Researcher: The target is a bacterial DUF3892 domain-containing protein: MEADYYIIAVHYKDSDDTTFIEKVKLYDASEKLRSVVVANIEDGQTVMTAVKGTDGKYYKGAVVNVVKIDGIKYIRTDKNSTKRDNLDKLPKY

The starting antibody Fv, numbered sequentially along each chain: VH: QVQLQQSGPGLVKPSGTLSLTCAVSGASVSERFYWSWVRQSPGRGLEWIGGIRRSGRTDYSPSLKSRVTMSVDQPKNQFSLHLTSVTAADTAVYYCARKKTLRYYWGQGTLVTVSS VL: DIQLTQSPSSLSVSVGDRVTITCRASQAIFDNLAWYQQKPGKAPKLLLYAADKLESGVPSRFSGSGSGTDFTLTISSLQPEDFATYYCQHSQQGLFFGGGTKVEIK

Co-folded model of the target and the binder:
């Protein structure tokens, strides 16, 4: 499965508050704000995670979806109803 | 089959505005595609100008951002490029393109010459 | 910004030759690399996407490989219609193109 881009890491504005991701790092080391990721998915782009294996190489992870819970949008790779962003436990940076 | 048909003037005066339109058939501009413009010149090769989504959200090349605008006309099933304050350096073949994930499909190209 | 460096910039080859063109990205890119063929006066035509996936209608003599920073386009047995310029392209934060490789008759 191909994606328009692959997310490899997440950044939180406050490391003690992980409800919302602030920005993401892509495979090519560029960054996108969370709001841009949401808008891209809603405009029809396919976004996936990529996960670093024990061999040091990246492998395709899961599709990133926008999930709306009680009026609030979250970016998630799972079907869990937890009120927070969650991207395959990607490393923080 | 999706087809992209370009139109617009091939000659623009310096300091003027370059305006091109890409008409889409076989698909709707409201579909989940990324609608782009790219130009090609002997000195610069292939150069991305920008892209627009069905929502109207745009991305512009940093080197051109101050001079470029793009738009979508859903009723006419078209998207357009405007580049202001043109110089001879903007002389190029301009292509519109449709992106499907990682794949770009190109229009026929329009040579635009900037000449006094 | 990602820079794509193609080599060689030109090739003089004969029909039937095996042709190899390389594209190097300035930063690691996953498999998000495409190859295009362009003939004079024509728009670029998609050959391969996602590094190694062949576009529908493209002959099987075209193949691609690579990941990370180093990518290769191979033409296993060059045909007369394959004399053209070839471009690699990456799109994640906009579009980035290689400088092209002109494949011409020896």
């Amino acid at each position: 499965m191909e994606a328009d881009y692959y997310i490899i890491a997440v950044h939180y504005k406050d490391s003690d508050d992980t409800t919302f991701i602030e920005k993401v790092k892509l495979y090519d080391a560029s960054e996108k704000l969370r709001s841009v990721v949401v808008a891209n998915i809603e405009d029809g782009q396919t976004v996936m995670t990529a996960v670093k294996g024990t061999d040091g190489k990246y492998y395709k992870g899961a599709v990133v979806n926008v999930v709306k819970i009680d009026g609030i949008k979250y970016i998630r790779t799972d079907k869990n109803s937890t009120k927070r962003d969650n991207l395959d436990k990607l490393p923080k940076y | 089959q999706v087809q992209l048909q370009q139109s617009g003037p091939g000659l623009v005066k310096p300091s003027g505005t370059l305006s091109l339109t890409c008409a889409v058939s076989g698909a709707s501009v409201s579909e989940r595609f990324y609608w782009s413009w790219v130009r090609q010149s002997p000195g610069r090769g292939l150069e991305w100008i920008g892209g627009i989504r069905r929502s109207g959200r745009t991305d512009y090349s940093p080197s051109l951002k101050s001079r470029v605008t793009m738009s979508v006309d859903q009723p006419k099933n078209q998207f357009s490029l405007h580049l202001t304050s043109v110089t001879a350096a903007d002389t190029a073949v301009y292509y519109c393109a449709r992106k499907k994930t990682l794949r770009y499909y190109w229009g026929q190209g329009t040579l635009v010459t900037v000449s006094s | 910004d990602i820079q794509l460096t193609q080599s060689p910039s030109s090739l003089s080859v004969s029909v039937g030759d095996r042709v190899t063109i390389t594209c190097r990205a300035s930063q690691a890119i996953f498999d998000n690399l495409a190859w295009y063929q362009q003939k004079p006066g024509k728009a670029p035509k998609l050959l391969l996407y996602a590094a190694d996936k062949l576009e529908s209608g493209v002959p099987s003599r075209f193949s691609g490989s690579g990941s990370g920073t180093d990518f290769t386009l191979t033409i296993s047995s060059l045909q007369p219609e394959d004399f053209a310029t070839y471009y690699c392209q990456h799109s994640q934060q906009g579009l980035f193109f290689g400088g092209g490789t002109k494949v011409e008759i020896k």

Modeller: All structures and effects here are model predictions, untested by experiment.

Researcher: Is complex formation favoured or disfavoured by VH R32->F and R57->S with VL A28->W?

Modeller: Strongly disfavoured, in the prediction. In the parent sequence, VH R32 rests on target G44, VH R57 grips target A39, N40 and D43, and VL A28 meets target Y27. The variant has no reliable pose, so no mutation can be singled out.

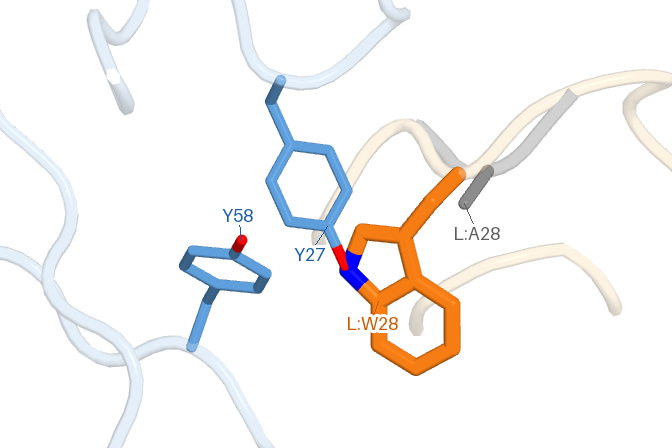
VL A28->W overlaid on the earlier pose near target Y27 and Y58, with the old side chain gray, the new orange and the target blue. Each close-up shows one of several predicted models, with close polar atoms joined by dashes; the text follows the consensus of the predictions, so the two can differ.

Researcher: True or false: VH R54->Y and T101->Y with VL Y49->N strengthen binding.

Modeller: False; predicted binding is far weaker. Originally VH R54 hydrogen-bonds to the target's E42 backbone, while VH T101 and VL Y49 lie against target E2. The variant's placement is too uncertain to explain the loss.

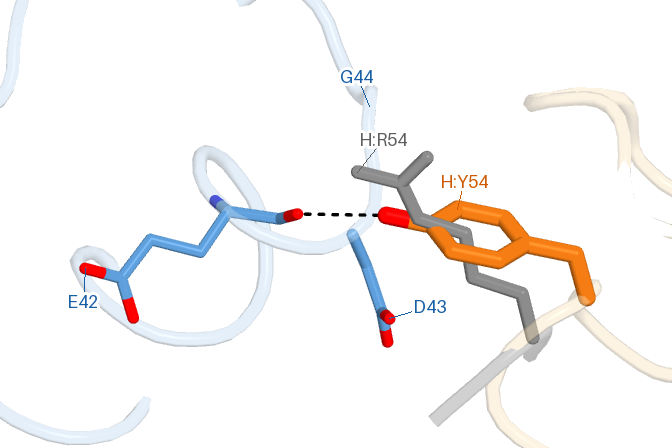
VH R54->Y near target E42, D43 and G44.

Researcher: Is VL D31->L, in CDR-L1, worth pursuing?

Modeller: Not for binding, which is predicted to be unchanged. A salt bridge to target K60 gives way to packing against target Y6 and K60, which may compensate.

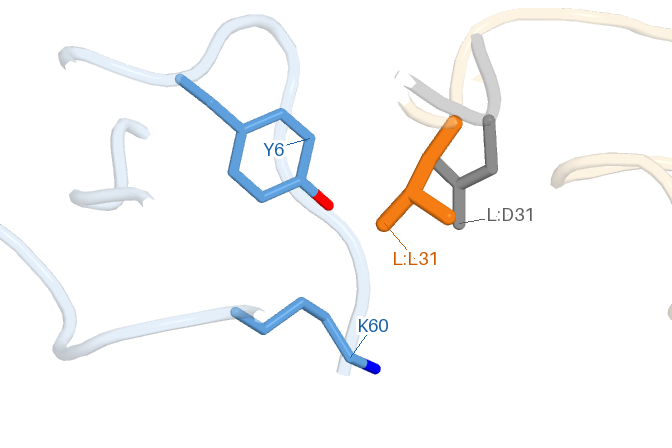
VL D31->L beside target Y6 and K60.

Researcher: Pick the word for VH R57->L, in CDR-H2: stronger or weaker?

Modeller: Weaker, as modelled. Arginine lies on target A39, hydrogen-bonds to its backbone and to N40, and forms a salt bridge with D43. Leucine only grazes this helix, and its hydrocarbon side chain cannot replace those polar bonds.

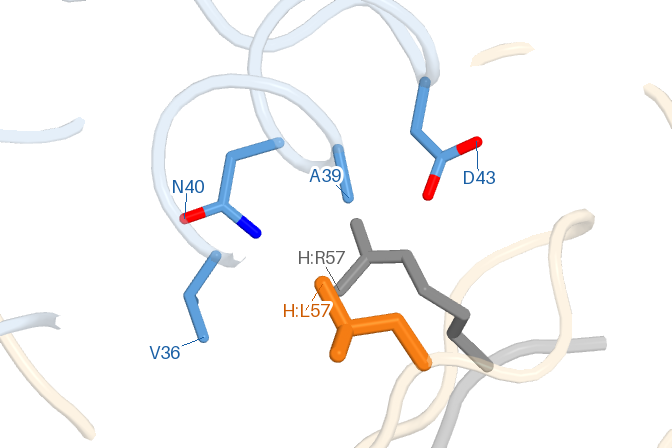
VH R57->L near target V36, A39, N40 and D43.

Researcher: Does VH R57->S alone favour or disfavour the complex?

Modeller: The model disfavours it. Serine keeps no lasting contact, and VH S55 also loses its hydrogen bond to target D43. A new one from VL D31 to target Y6 apparently cannot compensate. Polarity without arginine's reach and charge seems insufficient.

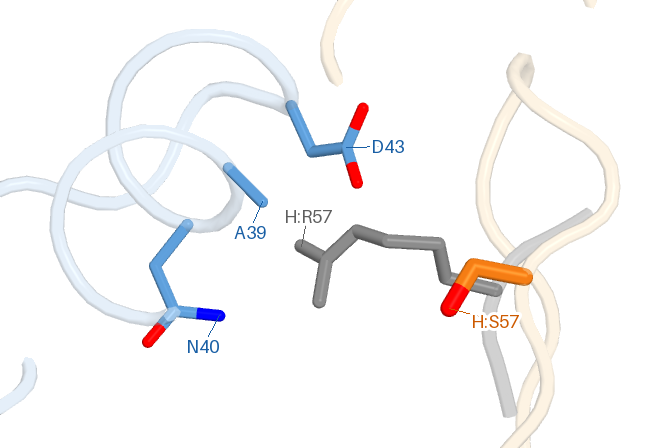
VH R57->S near target A39, N40 and D43.

Researcher: True or false: VL Q92->S, in CDR-L3, strengthens binding.

Modeller: False; computed binding is essentially unchanged. Serine gives up glutamine's packing on target Y5, L26 and D28 but keeps the hydrogen bond to D28, perhaps the more useful interaction.

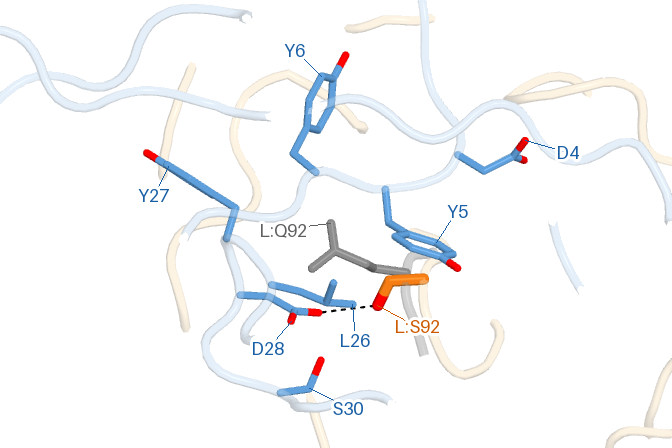
VL Q92->S among target D4, Y5, Y6, L26, Y27, D28 and S30.

Researcher: Is the neighbouring VL S91->H worth pursuing?

Modeller: Not for binding; the prediction stays about level. Both residues merely brush target D4, so the larger ring finds no new partner.

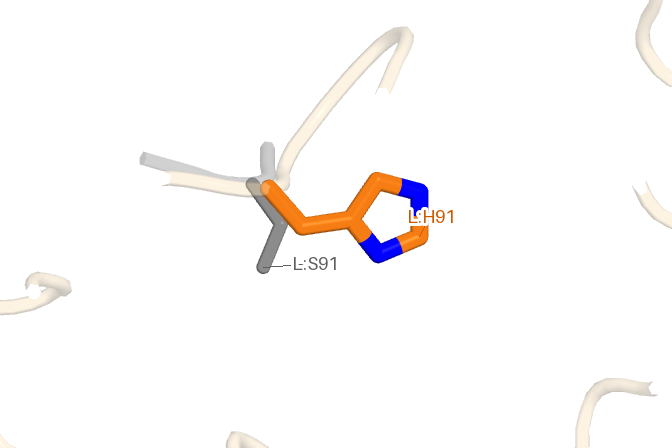
VL S91->H, with no target residue close enough to draw.

Researcher: Stronger or weaker with VL F30->M, in CDR-L1?

Modeller: Neither; about equal in the model. Phenylalanine sits against target Y6, Y27, Y58, Y59 and K60. Methionine keeps the first three and adds target A50, so a flexible hydrophobic chain seems adequate among these tyrosines.

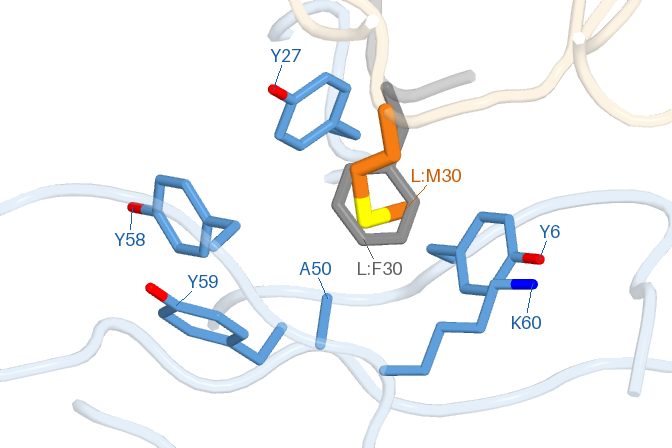
VL F30->M among target Y6, Y27, A50, Y58, Y59 and K60.

Researcher: Is complex formation favoured or disfavoured by VH R53->F, in CDR-H2?

Modeller: Favoured, the model predicts, and this becomes the parent sequence. Arginine lay against target D43 without forming a salt bridge. Phenylalanine covers both D43 and Q45, suggesting that a flat packing surface serves better than charge here. VL Q93 also gains a hydrogen bond to the target's E31 backbone.

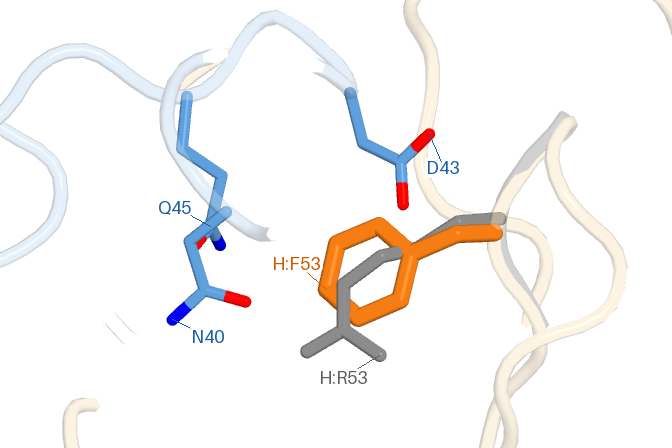
VH R53->F near target N40, D43 and Q45.

Researcher: True or false: VH F53->L with VL F30->L and Y49->N strengthens binding.

Modeller: False; it is predicted to be much weaker. VH L53 misses target Q45, VL L30 misses target Y59 and K60, and VL N49 hardly reaches target E2. VH R57 also loses its bond to target N40. Replacing these rings together probably strips too much packing, though their separate costs are unknown.

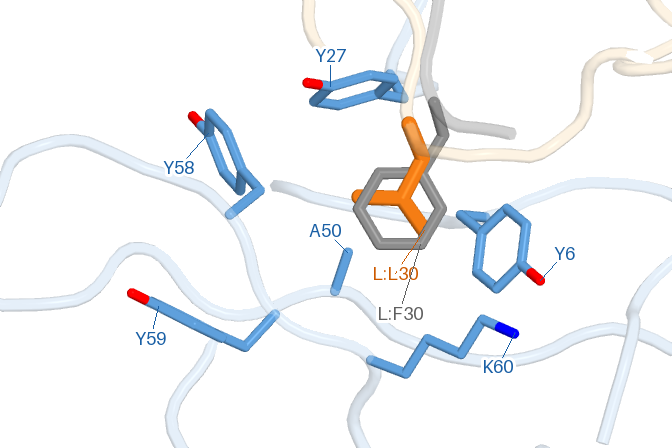
VL F30->L among target Y6, Y27, A50, Y58, Y59 and K60.

Researcher: Is VL Q92->S worth pursuing now that VH F53 is present?

Modeller: Not for binding, where the prediction is again unchanged. The hydrogen bond to target D28 survives, and the packing on target Y5 and L26 again looks dispensable.

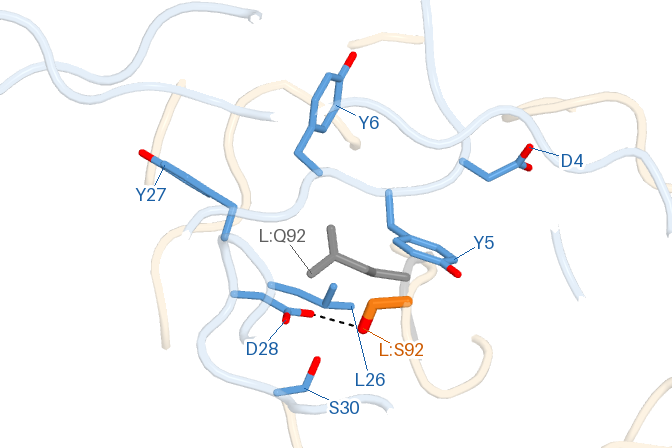
VL Q92->S beside target D4, Y5, Y6, L26, Y27, D28 and S30.

Researcher: Stronger or weaker with VH R32->K and F33->Y, in CDR-H1, plus framework VL Y49->R?

Modeller: Stronger, by prediction, and all three enter the parent sequence. VL R49 keeps tyrosine's packing on target E2 and adds a salt bridge. VH K32 retains arginine's contacts with target D43 and G44, while VH Y33 just reaches D43, where phenylalanine had no steady contact. A backbone hydrogen bond shifts too: VH K100 gains one to target G44 as VH R54 loses its own to target E42. The salt bridge is a plausible contributor, but no variant isolates it.

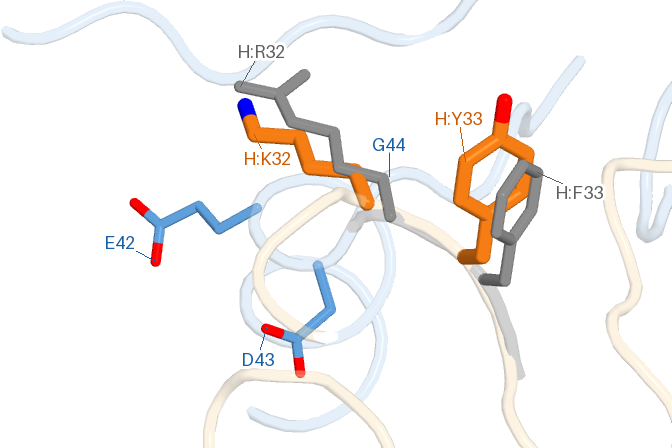
VH R32->K and F33->Y near target E42, D43 and G44.

Researcher: Do VL N32->E, R49->Y and Q92->S favour or disfavour the complex?

Modeller: They are predicted to disfavour it. VL N32 hydrogen-bonded to the backbone of target A3 and D4; glutamate instead rests on target Y6, bringing negative charge near an acidic stretch. VL Y49 loses hold of target E2, while VL S92 still bonds to target D28. Since Q92->S was neutral earlier, the other two are likelier causes.

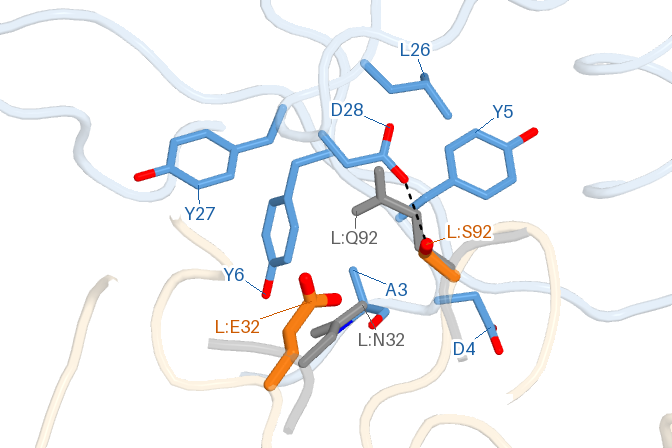
VL Q92->S and N32->E near target A3, D4, Y5, Y6, L26, Y27 and D28.

Researcher: True or false: VH R57->Y with VL F30->Q and R49->Y strengthens binding.

Modeller: False; modelled binding weakens. VH Y57 trades arginine's polar network for packing on target V36. VL Q30 keeps only Y27 of the target's tyrosine cluster, adding a backbone hydrogen bond, and VL Y49 lacks the salt bridge to target E2. Each could contribute.

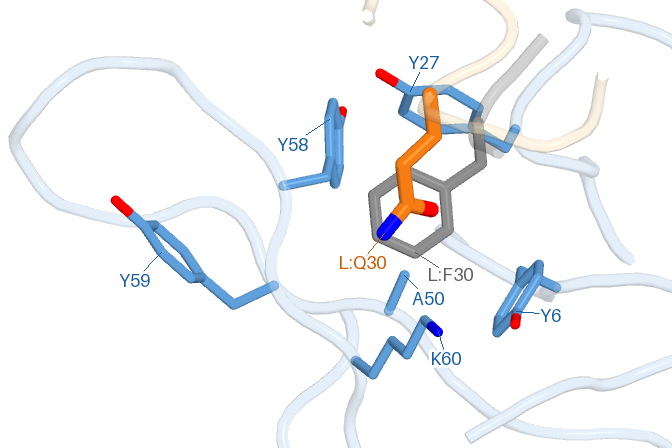
VL F30->Q among target Y6, Y27, A50, Y58, Y59 and K60.

Researcher: Is VH S55->G, in CDR-H2, worth pursuing?

Modeller: No, it is expected to bind worse. Serine's hydrogen bond to target D43 disappears with nothing in its place. Glycine may also loosen the loop.

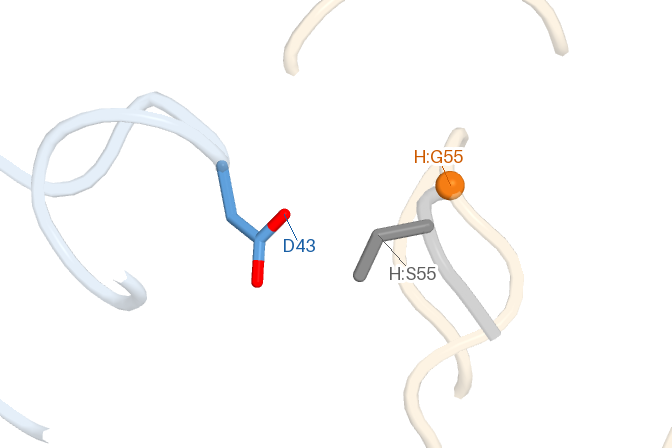
VH S55->G near target D43.

Researcher: Stronger or weaker with VH K32->Y and Y33->N plus VL A28->G?

Modeller: Weaker, in the model. VH Y32 leaves target D43 and G44, though VH N33 now contacts both and hydrogen-bonds to the G44 backbone. VL G28 only skims target Y27, where alanine packed. VH R57 and K100 lose their hydrogen bonds to target A39, N40 and G44, which may outweigh the gains.

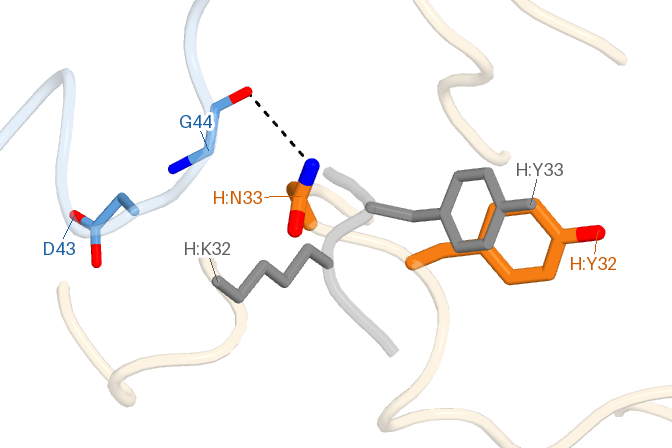
VH K32->Y and Y33->N near target D43 and G44, with the old binder overlaid on the new pose.

Researcher: Is complex formation favoured or disfavoured by VH T101->P, in CDR-H3, with VL A28->S and I29->K?

Modeller: Heavily disfavoured, as computed. VH P101 keeps target E2 but loses A3. VL S28 slips from target Y27, although VL K29 gains a backbone hydrogen bond to that tyrosine, which isoleucine only grazed. Hydrogen bonds from VH K100, VL N32 and VL Q92 to target G44, D4 and D28 vanish. Proline's rigidity or the new charge might distort the loops.

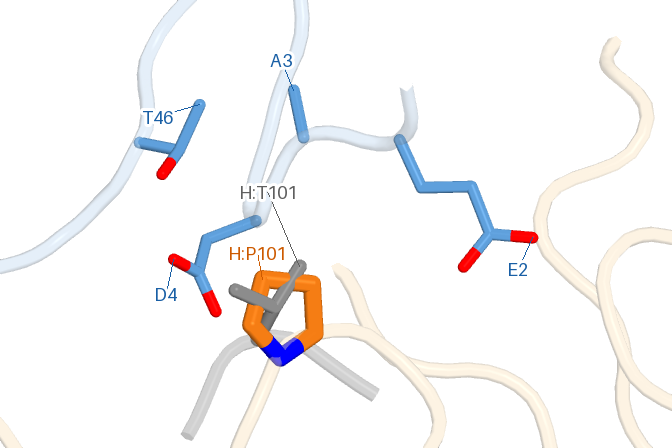
VH T101->P near target E2, A3, D4 and T46.

Researcher: Which design comes out best overall?

Modeller: The one with VH R32->K, F33->Y and R53->F plus VL Y49->R. It is predicted to bind better than the start, with moderate confidence in its interface: VH: QVQLQQSGPGLVKPSGTLSLTCAVSGASVSEKYYWSWVRQSPGRGLEWIGGIFRSGRTDYSPSLKSRVTMSVDQPKNQFSLHLTSVTAADTAVYYCARKKTLRYYWGQGTLVTVSS VL: DIQLTQSPSSLSVSVGDRVTITCRASQAIFDNLAWYQQKPGKAPKLLLRAADKLESGVPSRFSGSGSGTDFTLTISSLQPEDFATYYCQHSQQGLFFGGGTKVEIK

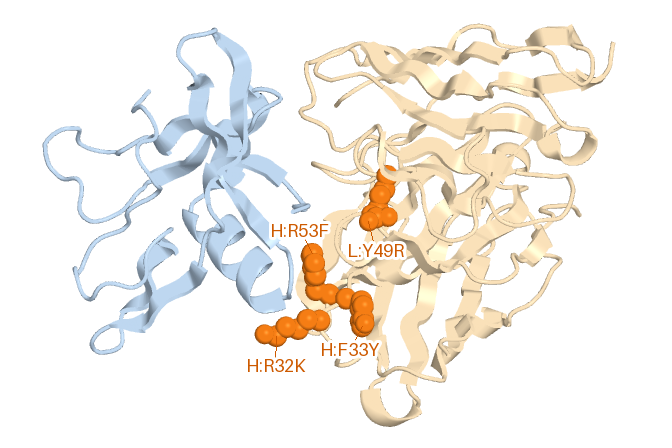
The final complex, with the target pale blue, the binder pale orange and side chains that differ from the start as orange spheres.

Researcher: What does this target want from a binder?

Modeller: At the target's A39 to D43 helix, the predictions favor a long, positive hydrogen-bond donor, VH R57, supported by the hydroxyl of VH S55. Beside them, they favor an aromatic ring at VH 53, covering target D43 and Q45.

The target's acidic N-terminus appears to suit positive partners, VL R49 for E2 and VH K99 for D4, with VL N32 bonding to the backbone, though none was tested alone. The target's tyrosine cluster takes a sizeable hydrophobic residue at VL 30, phenylalanine or methionine. VL 92 can be small while still bonding to target D28, and VL 31 and 91 each tolerate a substitution.

The predictions argue against replacing VH R57 or removing the VH S55 side chain. More tentatively, because these changes came in groups, avoid stripping several aromatic contacts at once, adding negative charge at VL 32 or placing proline at VH 101.